Fitting a nanobody to a clostridial DUF4364 protein

An isoleucine sits on a helix of the target, a DUF4364 domain-containing protein from Clostridia, offering a greasy side chain amid acidic neighbours. Our starting nanobody is modelled over this spot. All structures and outcomes here are computed rather than measured, and they could be mistaken.

Target sequence: MEFDAFDEGIELGGLRNRDEIRLLICYILRAVDAPISKQNLNDSMLQDGLANYFEINQAISELLKNGTIDMDIDENGEELLTATEKGKEIADILETSLPKTVREKAVNSAIKLMTLAKTMRENKIETVSAPGGGYYVTFSLMNGDEALMKLTIFVADSMQLEAVKKNFLNDPVKLYSSIITALTI

Starting nanobody: QVQLVESGGGSVQAGGSLRLSCAASGVTLSNFNIGWFRQAPGKQREFVAAIIRIDGDTYYADSVKGRFTITRDNAKNTMYLQMDSLKPEDTAVYYCNANRRGSRIYLLQYWGQGTQVTVSS

Co-folded model of the target and the binder:
Amino acid sequence: MEFDAFDEGIELGGLRNRDEIRLLICYILRAVDAPISKQNLNDSMLQDGLANYFEINQAISELLKNGTIDMDIDENGEELLTATEKGKEIADILETSLPKTVREKAVNSAIKLMTLAKTMRENKIETVSAPGGGYYVTFSLMNGDEALMKLTIFVADSMQLEAVKKNFLNDPVKLYSSIITALTI
Amino acid sequence: QVQLVESGGGSVQAGGSLRLSCAASGVTLSNFNIGWFRQAPGKQREFVAAIIRIDGDTYYADSVKGRFTITRDNAKNTMYLQMDSLKPEDTAVYYCNANRRGSRIYLLQYWGQGTQVTVSS
Repeated sequence: MEFDAFDEGIELGGLRNRDEIRLLICYILRAVDAPISKQNLNDSMLQDGLANYFEINQAISELLKNGTIDMDIDENGEELLTATEKGKEIADILETSLPKTVREKAVNSAIKLMTLAKTMRENKIETVSAPGGGYYVTFSLMNGDEALMKLTIFVADSMQLEAVKKNFLNDPVKLYSSIITALTI
Repeated sequence: QVQLVESGGGSVQAGGSLRLSCAASGVTLSNFNIGWFRQAPGKQREFVAAIIRIDGDTYYADSVKGRFTITRDNAKNTMYLQMDSLKPEDTAVYYCNANRRGSRIYLLQYWGQGTQVTVSS
């Protein structure tokens, strides 16, 4: 019988009830804090074993109906989800109620979704030649109109310049996460 | 100093009712998300019910929906959990919680000390 596959789509230790799934969606959308596609949310939660497809989509429908999340449609017809202020408060409740391992999976899903859903649009790299040689390079990690981080470093030559630009563009959220971890212990 | 103090726990037969209270001092509960959590022996703490700060909407765990009701009395700075149609699986220590996000990385929260609820068959 093929419908046992719905239960097999959830890893051991995944979420088991609709209330927790709804709260987790709000947590992820708050952490991303940018419009993300309904399909990308589904795929990320499925990949990390947080819930199955039917549970996720029922939860999205309920959250839209009660104003906890919003949906906009972009110029290509893609359905984009965001957390409302109410939804962000629900995410704070989730932070107090879930095991640490589940919270860590949700953070990982949110980081992946930031990379996928937004492409880090308008992340800026500004370069200025230094008077004695080398460059000052400024990285701006944006989440919508808000700057999460603005970082200026000196690099000694053009080889270093290209390396830091490449590594920033490859995974800017990982850089931010590493810095926050180092500064907050 | 901030304190959350639960009361109203006790023993009751299955099908009975209890009302838990959580009185707050040192904070104004209307400035927080508030809720109830419970922990049975050997199990992880689980969410029971909450009131969202912004609009006062309530949320319930599926296992208690329709049986439990969370409320708040702002004049008394107290939250309540009305528990009806109690079942043996509701047996746990019940904790009240108040939380408010202060920054992107800082969640301010306070916990009560817990009150025991025992439901016998």

Numbering runs sequentially along each chain, not by an antibody scheme, and residues are the binder's unless marked as the target's. The isoleucine is target I93.

Problem: If the binder carries N33->T, does its predicted binding get stronger?

Solution: Yes, it gets stronger, and the replacement is kept. In CDR1, both side chains hydrogen-bond to target E89 and rest against target I93, while R53 gains a backbone hydrogen bond with target E89. The compact, branched threonine may hold this mixed polar and greasy arrangement more neatly.

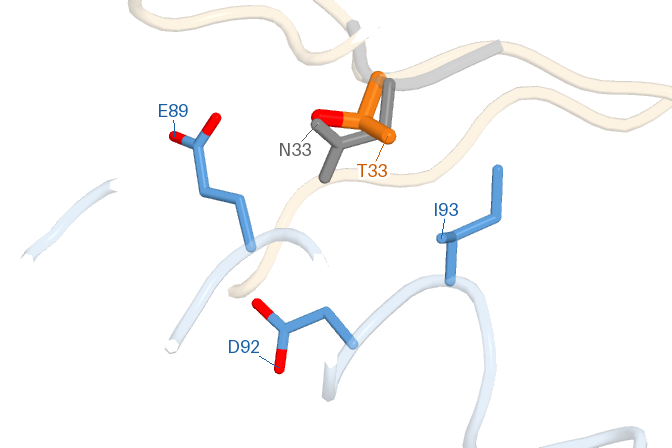
N33->T near target E89, D92 and I93, with the old side chain gray, the new one orange and target residues blue. These views use one predicted model apiece and draw its polar contacts as dashes; the text follows the consensus of the predictions, so the two can differ.

Problem: Does A50->I + R104->N + I105->G make this a weaker binder?

Solution: It is predicted to be stronger, in fact, and becomes the best design so far. In CDR2, A50 touches target I93, whereas isoleucine also reaches target L94, as framework F37 now does. In CDR3, position 104 gives up a glancing contact with target D33, and 105 has no lasting contact either way. Fuller hydrophobic packing is a plausible cause, though no replacement is tested alone.

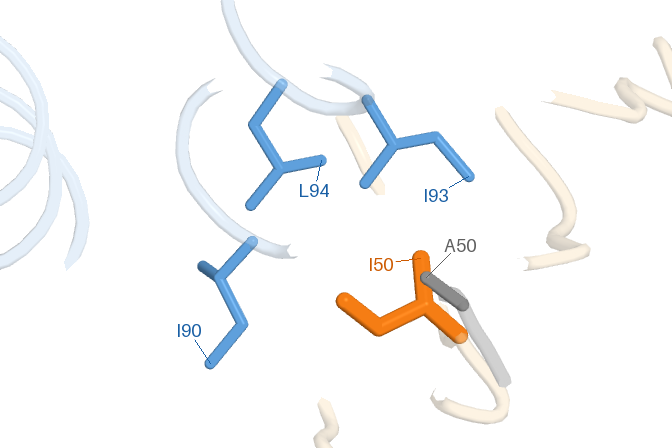
A50->I beside target I90, I93 and L94.

Problem: Could I50->T + D55->W + N99->K cost the binder some of its grip?

Solution: Yes, the predicted grip loosens greatly, and the design is dropped. No reliable bound arrangement emerges, so only the old contacts offer clues. Threonine offers less greasy surface to target I93 and L94, tryptophan cannot keep D55's salt bridge to target K86, and lysine may disrupt N99's hydrogen bond to the backbone of target D92.

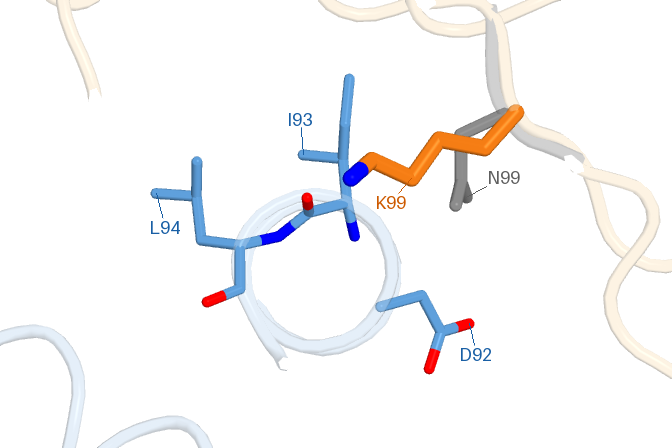
N99->K laid onto the earlier design's pose, near target D92, I93 and L94.

Problem: Would R101->W strengthen binding?

Solution: No, predicted binding weakens sharply, with no dependable pose, so R101 stays. This CDR3 arginine lies against target D92 and forms a salt bridge with it. That pairing, which tryptophan cannot make, apparently outweighs any repulsion from nearby target R30.

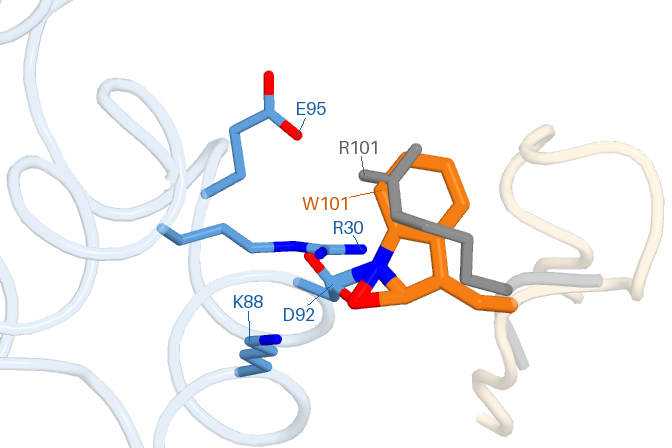
R101->W among target R30, K88, D92 and E95.

Problem: Is the nanobody a weaker binder with I54->Y?

Solution: No, it is a stronger one in the prediction, and Y54 is carried forward. Isoleucine touches target E85 and E89, and the broader ring adds target K86. The pose shifts, giving salt bridges from K65 to target D19 and from R101 to target E85, while F37 and I50 lose some hydrophobic contact. The gain may therefore reflect the whole rearrangement.

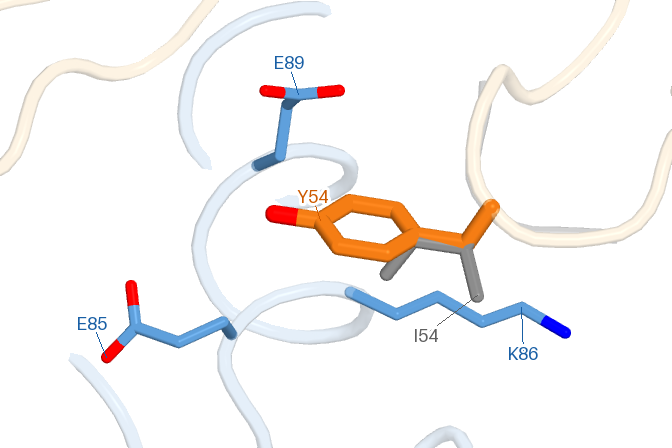
I54->Y near target E85, K86 and E89, with the old binder laid onto the new pose.

Problem: Might Y54->E + D55->N + N99->F loosen the grip?

Solution: Yes, the computed grip is far looser, with no trustworthy pose, and the design is discarded. Glutamate would bring negative charge toward target E85 and E89, asparagine forfeits the salt bridge to target K86, and phenylalanine might crowd target I93, which N99 touches. Any of these could contribute.

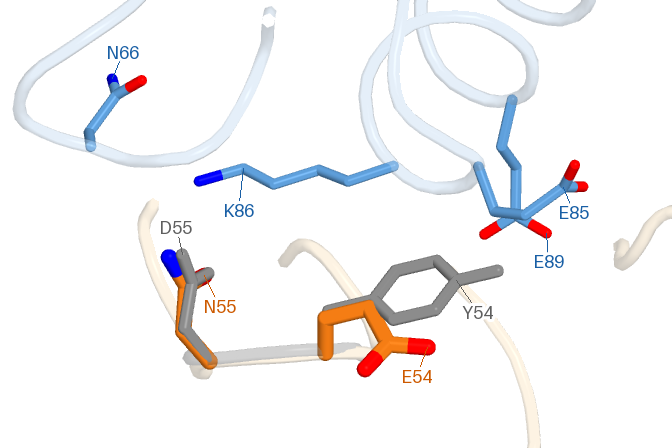
Y54->E + D55->N laid onto the earlier design's pose, near target N66, E85, K86 and E89.

Problem: If the binder carries N31->D + I34->M + D55->H, does binding get stronger?

Solution: Yes, predicted binding strengthens, making this the best design so far. Position 31 stays out of steady contact, M34 now grazes target I93, and H55 loses the salt bridge to target K86. As the pose shifts, F37 regains target L94, I50 regains target I93 and F47 meets target D19, although I52 and Y54 shed contacts. The replacements' own contacts do not explain the gain, but the restored packing might.

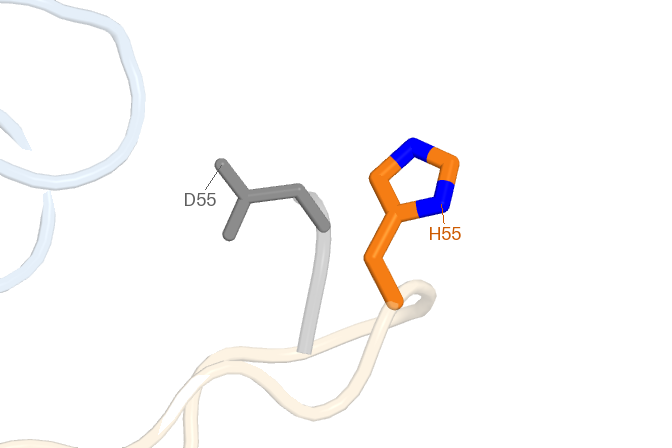
D55->H, with the old binder laid onto the new pose and no target residue near enough to draw.

Problem: Can you tell whether F32->Y makes a weaker binder?

Solution: It is not weaker, just about equivalent in the prediction, so F32 stays. Neither ring steadily touches the target, which probably leaves the added hydroxyl little to do.

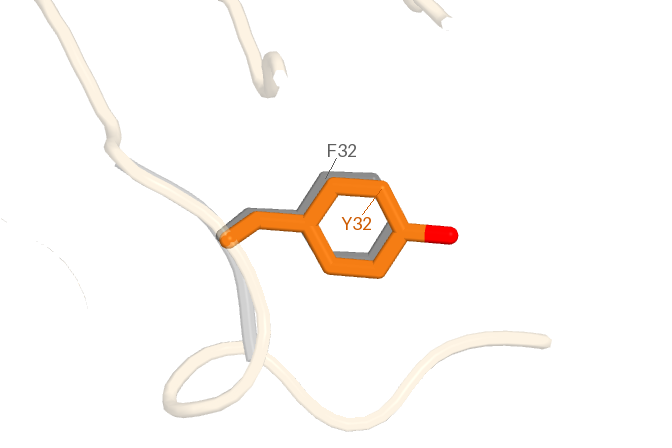
F32->Y, with no target residue near enough to draw.

Problem: Could D57->E + Y59->L + N99->F cost some grip?

Solution: Yes, much of the predicted grip goes, no convincing pose remains, and the design is set aside. Beforehand, D57 touches target K86, N99 touches target I93, and Y59 lies against target K86 and I90 while hydrogen-bonding to target R22. Leucine cannot make that bond, but the other replacements may share the blame.

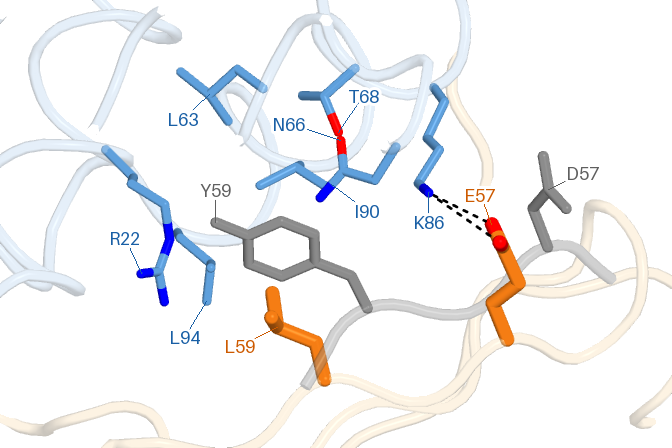
D57->E + Y59->L among target R22, L63, N66, T68, K86, I90 and L94.

Problem: Would binding be stronger with T33->N + I50->A + Y106->P?

Solution: No, it is predicted to be far weaker, without a credible pose, and none of these is kept. The reversions remove threonine from beside target E89 and I93 and shrink the side chain covering target I93 and L94. Y106 has no steady target contact, though proline could reshape CDR3.

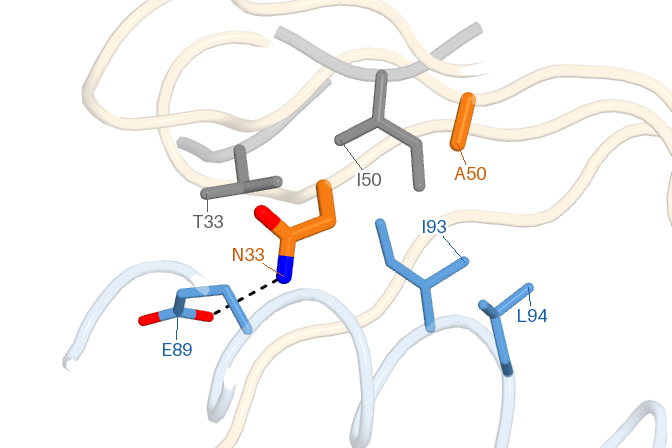
T33->N + I50->A beside target E89, I93 and L94.

Problem: Does T33->P + I50->Y + Y59->D make a weaker binder?

Solution: Yes, a far weaker one by prediction, so it is rejected. P33 touches target E89 but loses the hydrogen bond and the contact with target I93. D59 loses the tyrosine's hold on target R22, K86 and I90, and D57 and T58 let go of target K86. Y50 adds target I90 to its contacts, which does not rescue the combination.

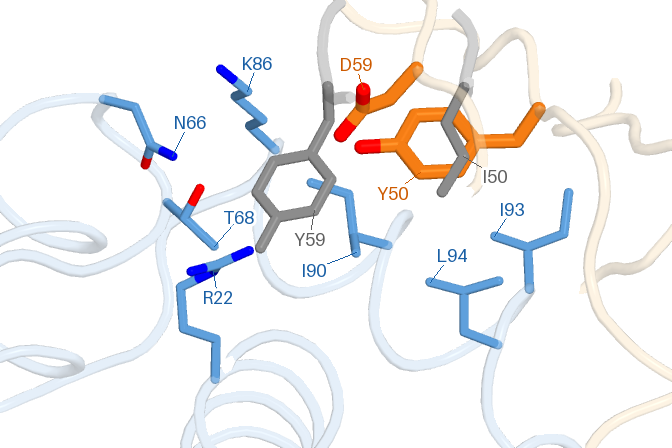
I50->Y + Y59->D among target R22, N66, T68, K86, I90, I93 and L94.

Problem: Could the binder lose grip through R53->Y + T58->W + N99->I?

Solution: Yes, the modelled grip loosens greatly, and the design is dropped. Position 53 trades its salt bridge with target E89 for a backbone hydrogen bond, and 58 merely brushes target K86 where it had a backbone hydrogen bond. I99 touches target D92 as well as I93, but R101 loses its salt bridge to target E95. Added packing seems a poor exchange for these polar links.

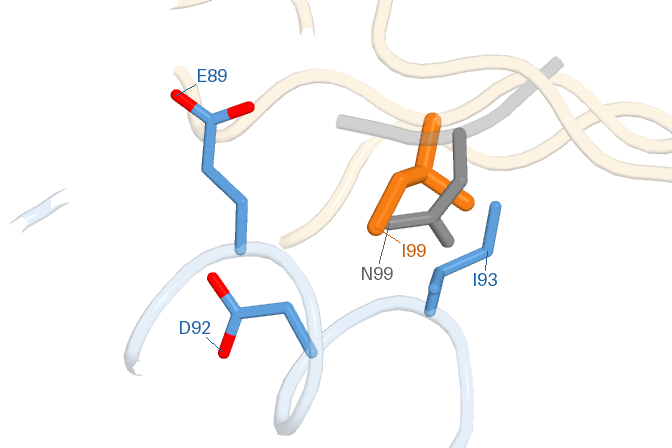
N99->I beside target E89, D92 and I93.

Problem: If the binder carries T33->N alone, does binding get stronger?

Solution: No, predicted binding falls steeply, and T33 stays. Both residues hydrogen-bond to target E89 and touch target I93, so the local contacts do not explain it. Elsewhere, D57 and T58 release target K86 and L107 leaves target D92, suggesting that threonine helps seat the neighbouring loops.

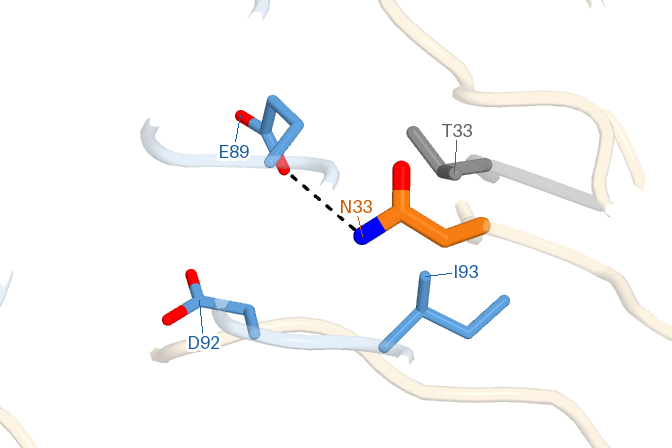
T33->N beside target E89, D92 and I93.

Problem: Is this a weaker binder with R53->A?

Solution: Yes, it is predicted to be weaker, so R53 stays. Arginine lies along target E89 and pairs with its charge, whereas alanine makes no lasting contact. New contacts from T33 to target E89 and N97 to target I93 apparently cannot make up for that.

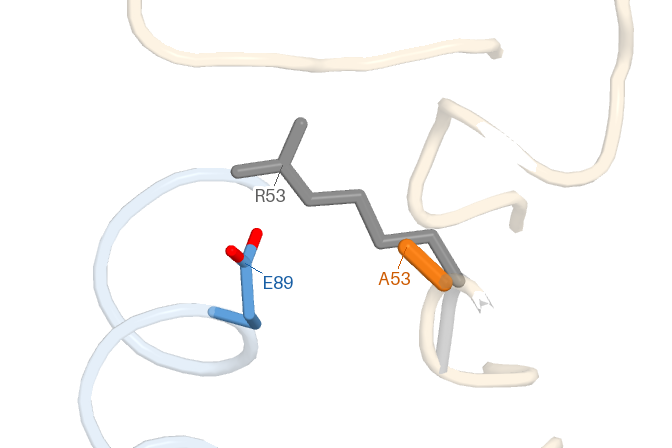
R53->A beside target E89.

Problem: Could G35->D cost the binder some of its hold?

Solution: Yes, the predicted hold loosens greatly, and glycine stays. G35 just grazes target I93, but with aspartate the binder adopts a different pose, where D35 brushes target Y53. There is probably little room for a charged side chain beside the hydrophobic patch.

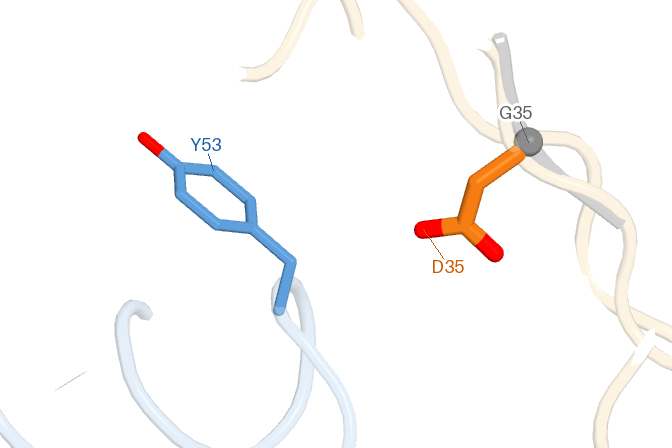
G35->D near target Y53, with the old binder laid onto the new pose.

The best design overall carries N31->D + N33->T + I34->M + A50->I + I54->Y + D55->H + R104->N + I105->G. It is predicted to bind far better than the start, with a confidently modelled interface.

Final nanobody: QVQLVESGGGSVQAGGSLRLSCAASGVTLSDFTMGWFRQAPGKQREFVAIIIRYHGDTYYADSVKGRFTITRDNAKNTMYLQMDSLKPEDTAVYYCNANRRGSNGYLLQYWGQGTQVTVSS

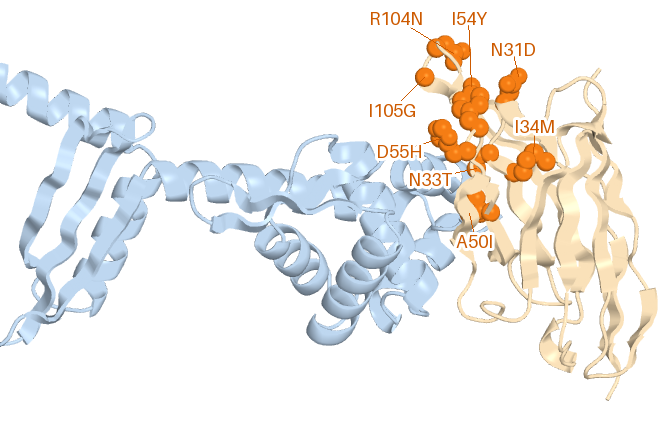
The final complex, with the target pale blue, the binder pale orange and side chains that differ from the start as orange spheres.

The predictions favor a hydrophobic centre with a complementary polar rim. F37, F47 and I50 cover target I93 and L94, with threonine preferred over asparagine at 33. Arginines at 53 and 101 suit the acidic stretch of target E89, D92 and E95, and tyrosine is preferred over isoleucine at 54. Y59 and D62 engage target R22, and N99 touches target I93, though their individual contributions are untested. A salt bridge from position 55 appears dispensable.

The predictions disfavor losing either arginine or putting aspartate at 35. They also suggest caution in replacing Y59 or enlarging N99, although that evidence comes only from combined replacements.